Engineer: The target is a cyclic nucleotide-binding domain-containing protein from Betaproteobacteria, with this sequence: MVCYRAPAGAAIIREGEEGDFMVIVLDGLCEIVRRDAGGQPRRLALAGPGKTLGEMSMIDGEPRFASCIAREDTLLAVLDRASLTRIIAEDPPLGIKILMELVLLLSQRLRTASGKLVQHLDGGADAT

The starting design is an 87-residue minibinder: MRRLRRIRYYVLIDSEDVLVTDSEEEGRRIYERAKREGRPALLAEIIVEELDDGDLIARAKILGSSDMSLADIAQLLARAYKEEERR

In silico complex, binder last:
Amino acid sequence: MVCYRAPAGAAIIREGEEGDFMVIVLDGLCEIVRRDAGGQPRRLALAGPGKTLGEMSMIDGEPRFASCIAREDTLLAVLDRASLTRIIAEDPPLGIKILMELVLLLSQRLRTASGKLVQHLDGGADAT
Amino acid sequence: MRRLRRIRYYVLIDSEDVLVTDSEEEGRRIYERAKREGRPALLAEIIVEELDDGDLIARAKILGSSDMSLADIAQLLARAYKEEERR
């Protein structure tokens, strides 16, 4: 696992690129951005200390879902797939714990996204 | 080109107590004692390097862990990075 500082404006993760790493924000702030159908950037979230980003592509090998841009000077920890694979091989209890943390993170994100989808469908039924 | 600034051994106990040493042997001894006592413990070798532009990079190699998390590893990395940044 590696730690480094990204300056304000730096693109840590770029939407649509291949990527085999995730990041943890240790200090600072990142902006999560995805282009809409018209090509306009839309902010999906802000990510402060303790937030994990980019795990989906590291796990499943699919292109980056969104961009991660440093909004200010930001300290990051980086875990790539190769390093995670080594941890699992050399320290299986730690590797299992990290994988369970990622499973719980993804489960929570799926519940949040599903809840917003249901809310959107219900909201469309109410005339305003 | 990268330039080595420091190699140190970090032992995190109970997710809060950090002990730092320049000796891998001492770090391992402290870690193994905490582990035998049933306390959550992490032993890491942390290398801090300076890049050509003066920026720092810190790398962690986990030498042993017992009941520790990704956040614990990240905590040690941040501490090592910030300690060297202040020098």

How does it sit on the target?

Analyst: All structures and binding outcomes here are computed predictions, not laboratory measurements. The binder's fourth strand pairs with a target strand, with backbone hydrogen bonds from Ala58 and Ala60 to the target's Cys3 and Met1. Its second helix lays Leu70, Ile73, Leu77 and Tyr81 across a mostly hydrophobic surface. Binder Ser65 hydrogen-bonds to target Asp91, while binder Asp67, Lys82 and Glu85 form salt bridges with target Lys97, Asp27 and Arg5, respectively.

Engineer: Take that as the baseline, meaning the best design so far. What does leucine in place of Lys82 do?

Analyst: It is predicted to leave binding about the same. Leucine keeps the contact with target Leu75 but cannot form the salt bridge to target Asp27. Elsewhere, binder Asp67 loses its salt bridge and Ala74 gains packing against target Ile24, so losses and gains may cancel. The baseline keeps Lys82.

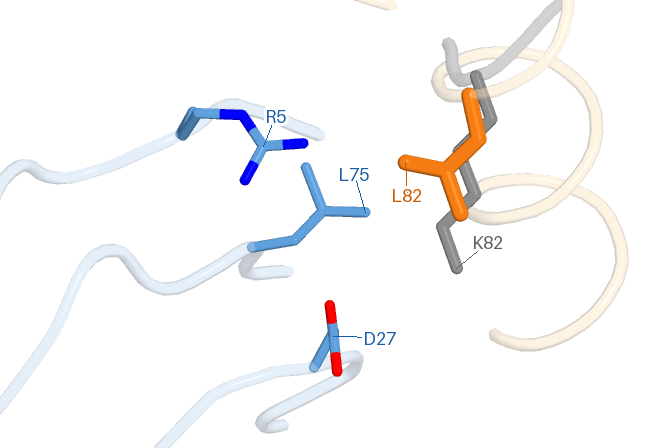
Leucine (orange) in place of Lys82 (gray), with target Arg5, Asp27 and Leu75 in blue. In every panel, a dashed line is a polar contact in that particular model; the text counts only contacts that most of the models share.

Engineer: What about leucine in place of Ile57, on the binder's fourth strand?

Analyst: Predicted binding hardly changes, and Ile57 stays. Both side chains rest against target Val2, which apparently accepts either branching pattern in a hydrophobic neighbour of this size.

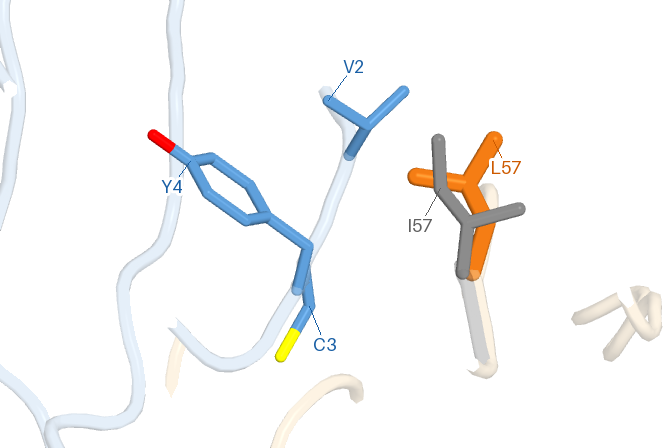
Leucine in place of Ile57, beside target Val2, Cys3 and Tyr4.

Engineer: On the same strand, alanine in place of Ile57 with arginine in place of Ala60?

Analyst: That pair is predicted to weaken binding greatly and is dropped. The variant has no reliable placement, so its contacts are unknown. Alanine may leave target Val2 uncovered, and arginine may crowd the strand pairing at target Met1. Either could be responsible.

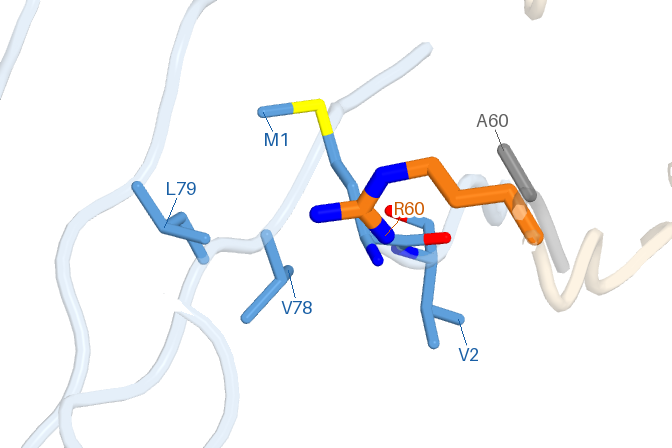
Arginine in place of Ala60, overlaid on the earlier pose near target Met1, Val2, Val78 and Leu79.

Engineer: How does threonine in place of Leu77 fare, in the second helix?

Analyst: It is predicted to improve binding and becomes the baseline. Leucine touches target Met1, Val2 and Cys3, whereas threonine keeps only Cys3. Binder Ala74 now reaches target Met1, though Ser65 loses its packing against target Leu94. A smaller side chain may let the helix settle better against the target strand.

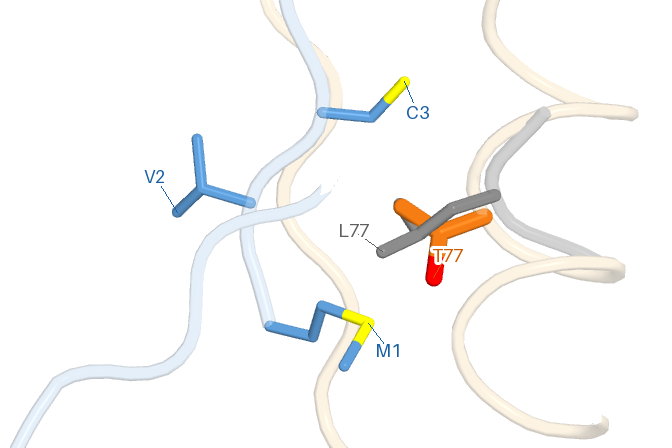
Threonine in place of Leu77, with target Met1, Val2 and Cys3.

Engineer: And threonine in place of Ala58 on the strand, with phenylalanine in place of Thr77?

Analyst: This variant is predicted to bind far more weakly, so the baseline stands. Both original residues meet target Cys3, one by its backbone and one by packing, and no dependable arrangement emerges once they are enlarged. Crowding is plausible, but the trial does not separate the mutations.

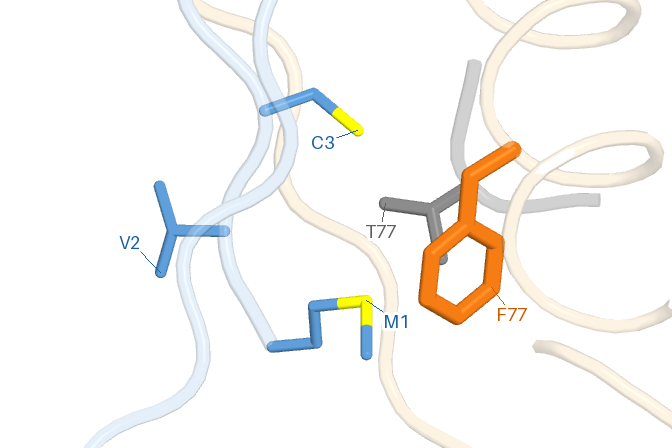
Phenylalanine in place of Thr77, with target Met1, Val2 and Cys3.

Engineer: What comes of tyrosine in place of Arg59 on the strand, plus glutamate in place of Ile73 on the helix?

Analyst: They are predicted to impair binding severely, and neither is kept. Arg59 only grazes the target, while Ile73 lies against its Met1 and Leu94. The new contacts are uncertain, but burying a charge among hydrophobic side chains is costly. That makes glutamate the likelier cause, without clearing tyrosine.

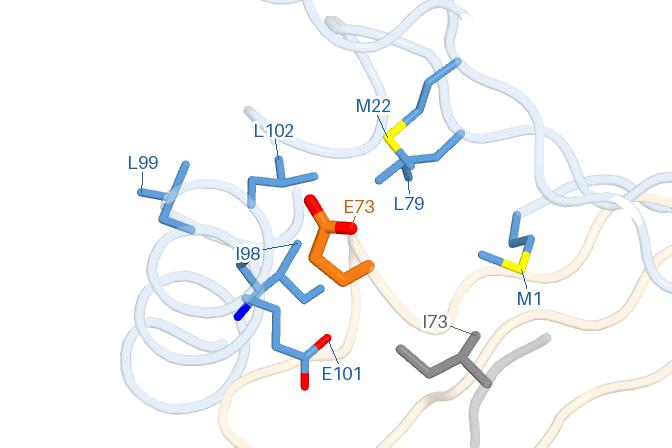
Glutamate in place of Ile73, overlaid on the earlier pose among target residues including Met1, Met22, Leu79 and Ile98.

Engineer: Take asparagine in place of Ser65 on the strand, and arginine in place of Leu70 on the helix.

Analyst: The design is predicted to bind much more weakly and is set aside, with no trustworthy bound structure. In the baseline, Ser65 hydrogen-bonds to target Asp91, and Leu70 nestles against target Met1, Ile24 and Ile98. Asparagine may misalign that bond, and charged arginine probably suits the nonpolar patch poorly.

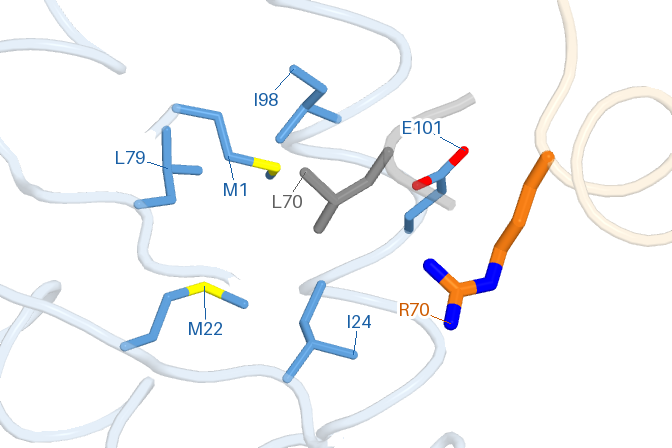
Arginine in place of Leu70, overlaid on the earlier pose near target Met1, Ile24, Ile98 and Glu101.

Engineer: What about phenylalanine in place of Arg59 and valine in place of Ser65, both on the strand?

Analyst: These are predicted to weaken binding sharply, and the baseline holds. Valine has no hydroxyl to offer target Asp91, which may explain why the binder finds no clear position. The aromatic ring at 59, near target Met1 and Val2, could also contribute.

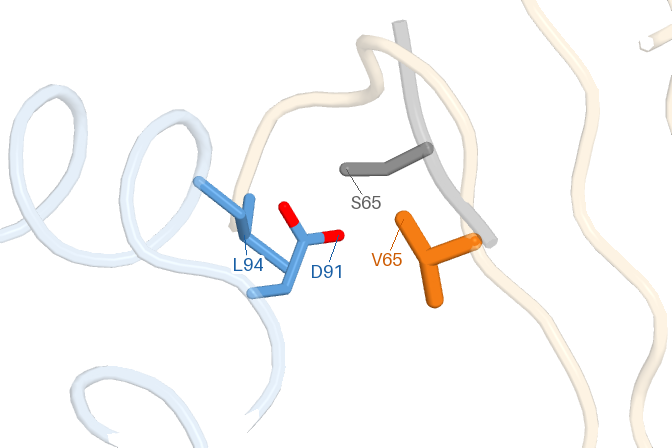
Valine in place of Ser65, beside target Asp91 and Leu94.

Engineer: Back on the helix, tryptophan in place of Tyr81?

Analyst: Binding is predicted to stay much the same, so Tyr81 remains. Both rings lie against target Cys3 and Leu75, and tryptophan trades target Tyr4 for Arg5. The site seems to have room for either aromatic.

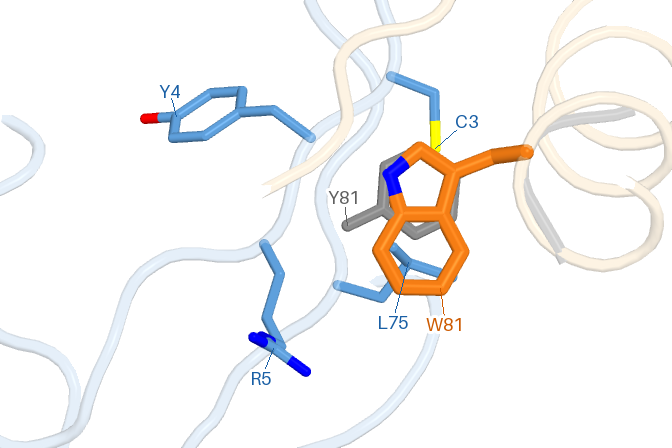
Tryptophan in place of Tyr81, with target Cys3, Tyr4, Arg5 and Leu75.

Engineer: And leucine in place of Ile73?

Analyst: No real change in binding is predicted, and it is not adopted. Leucine keeps target Met1 but loses Leu94, while binder Ile62 picks up target Ile87, perhaps compensating.

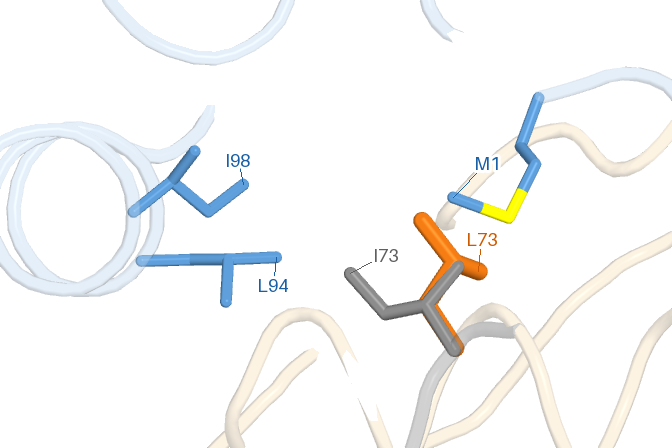
Leucine in place of Ile73, with target Met1, Leu94 and Ile98.

Engineer: How about aspartate in place of Tyr81, with phenylalanine in place of Lys82?

Analyst: Together they are predicted to impair binding greatly and are discarded. The variant cannot be placed with any certainty. Aspartate removes the ring covering target Cys3, Tyr4 and Leu75 and introduces a charge, a likely penalty. Lys82 only brushes target Leu75 in this baseline, and phenylalanine's own effect is unknown.

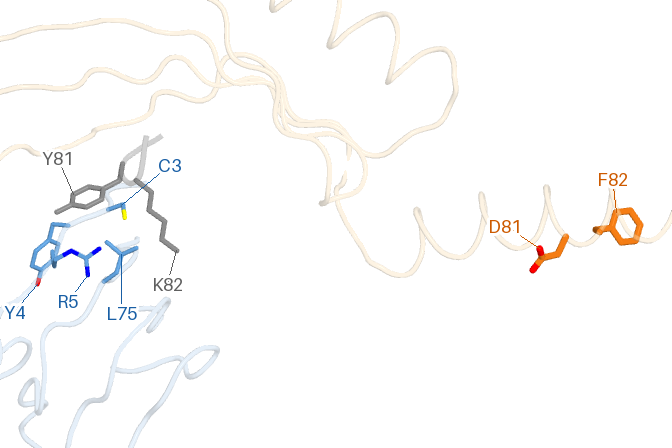
Aspartate in place of Tyr81 and phenylalanine in place of Lys82, overlaid on the earlier pose by target Cys3, Tyr4, Arg5 and Leu75.

Engineer: What happens with arginine in place of Lys61 on the strand, and leucine in place of Lys82?

Analyst: The pair is predicted to strengthen binding, and both enter the baseline. Leucine turns a glancing contact with target Leu75 into hydrophobic packing, while neither residue at 61 steadily touches the target. Leu82 alone makes little difference in the starting design, so the gain may depend on Arg61, or on the Thr77 background, where Lys82 has no salt bridge to lose.

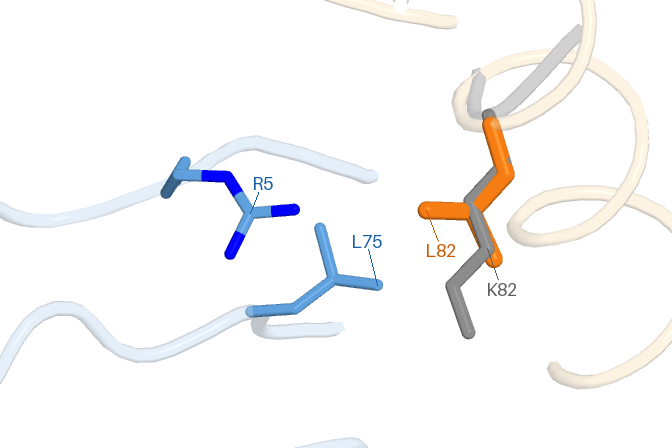
Leucine in place of Lys82, beside target Arg5 and Leu75.

Engineer: Now lysine in place of Ser65, with threonine in place of Leu70?

Analyst: This design is predicted to bind far more weakly, and neither mutation carries forward. No convincing complex emerges. Lysine complements target Asp91 in charge but may be too long to replace serine's hydrogen bond. Threonine probably covers less of target Met1, Ile24 and Ile98 than leucine does.

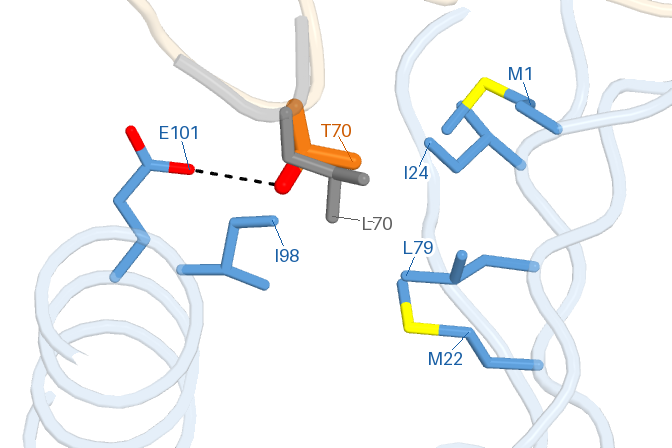
Threonine in place of Leu70, among target residues including Met1, Ile24, Ile98 and Glu101.

Engineer: What of glycine in place of Ser69, in the loop before the second helix, with valine in place of Ile73?

Analyst: The variant is predicted to bind more tightly and becomes the baseline. Valine keeps isoleucine's contacts with target Met1 and Leu94. Ser69 skims target Glu101, and glycine also skims Leu94 and Lys97. Binder Ser65 gains a backbone hydrogen bond to target Asp91, while Leu70 loses target Met1. A more flexible loop and a smaller side chain may ease the fit, but neither can be credited alone.

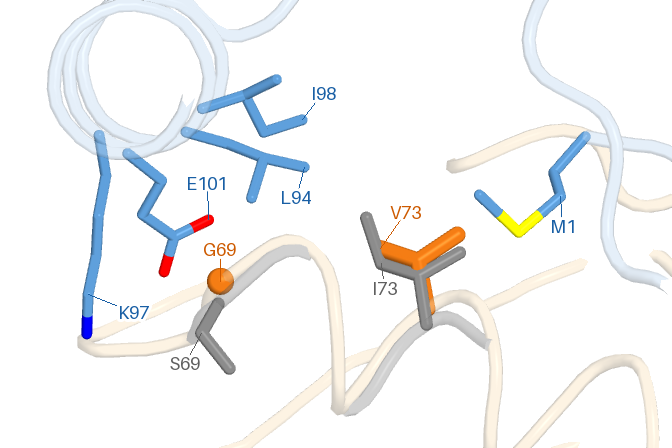
Valine in place of Ile73 and glycine in place of Ser69, with target Met1, Leu94, Lys97, Ile98 and Glu101.

Engineer: And alanine in place of Thr21 on the binder's second strand, with proline in place of Ile47 on its third?

Analyst: Predicted binding is essentially unchanged, and the baseline stays. Neither position has a lasting target contact before or after, which probably explains it.

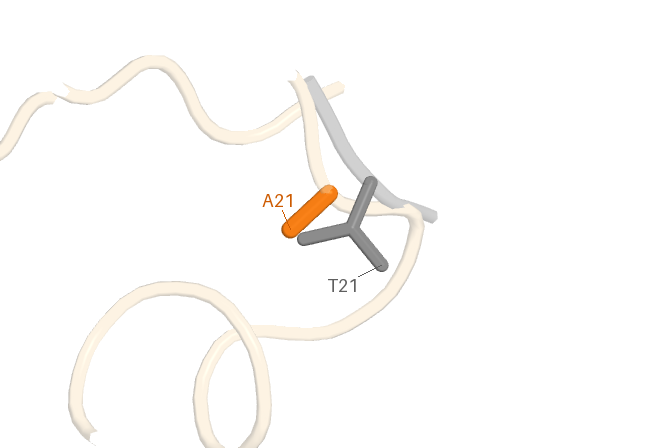
Alanine in place of Thr21, with no target residue near enough to draw.

Engineer: What does alanine in place of Gly64 do, on the fourth strand?

Analyst: It is predicted to bind about as well, and Gly64 stays. Either residue makes only faint contact with target Asp91, so the added methyl seems to offer little.

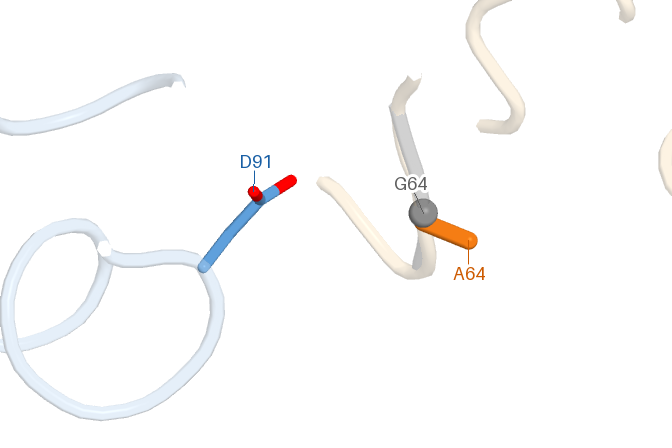
Alanine in place of Gly64, near target Asp91.

Engineer: Which design comes out best overall?

Analyst: The one carrying Arg61, Gly69, Val73, Thr77 and Leu82, which is predicted to bind far more tightly than the start: MRRLRRIRYYVLIDSEDVLVTDSEEEGRRIYERAKREGRPALLAEIIVEELDDGDLIARARILGSSDMGLADVAQLTARAYLEEERR

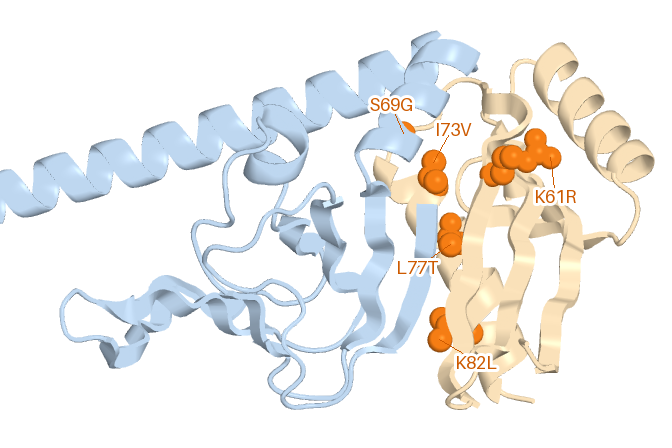
The final complex, with the target pale blue, the binder pale orange and side chains that differ from the start as orange spheres.

Engineer: So what does this target want from a binder?

Analyst: The predictions favor a strand whose positions 58 and 60 pair with the backbone of target Cys3 and Met1, flanked by hydrophobic residues at 57 and 62 for target Val2 and Leu94, and serine at 65 for target Asp91. On the helix, they favor leucine at 70, an aliphatic residue at 73, small residues at 74 and 77, and an aromatic at 81. The best design also sets Leu82 against target Leu75 and keeps Glu85 paired with target Arg5.

They disfavor designs with charge at binder positions 70, 73 or 81, extra bulk at 58, 60 or 77, an aromatic at 59, or a replacement for Ser65. Those warnings all come from paired mutations, so each position's share is an inference.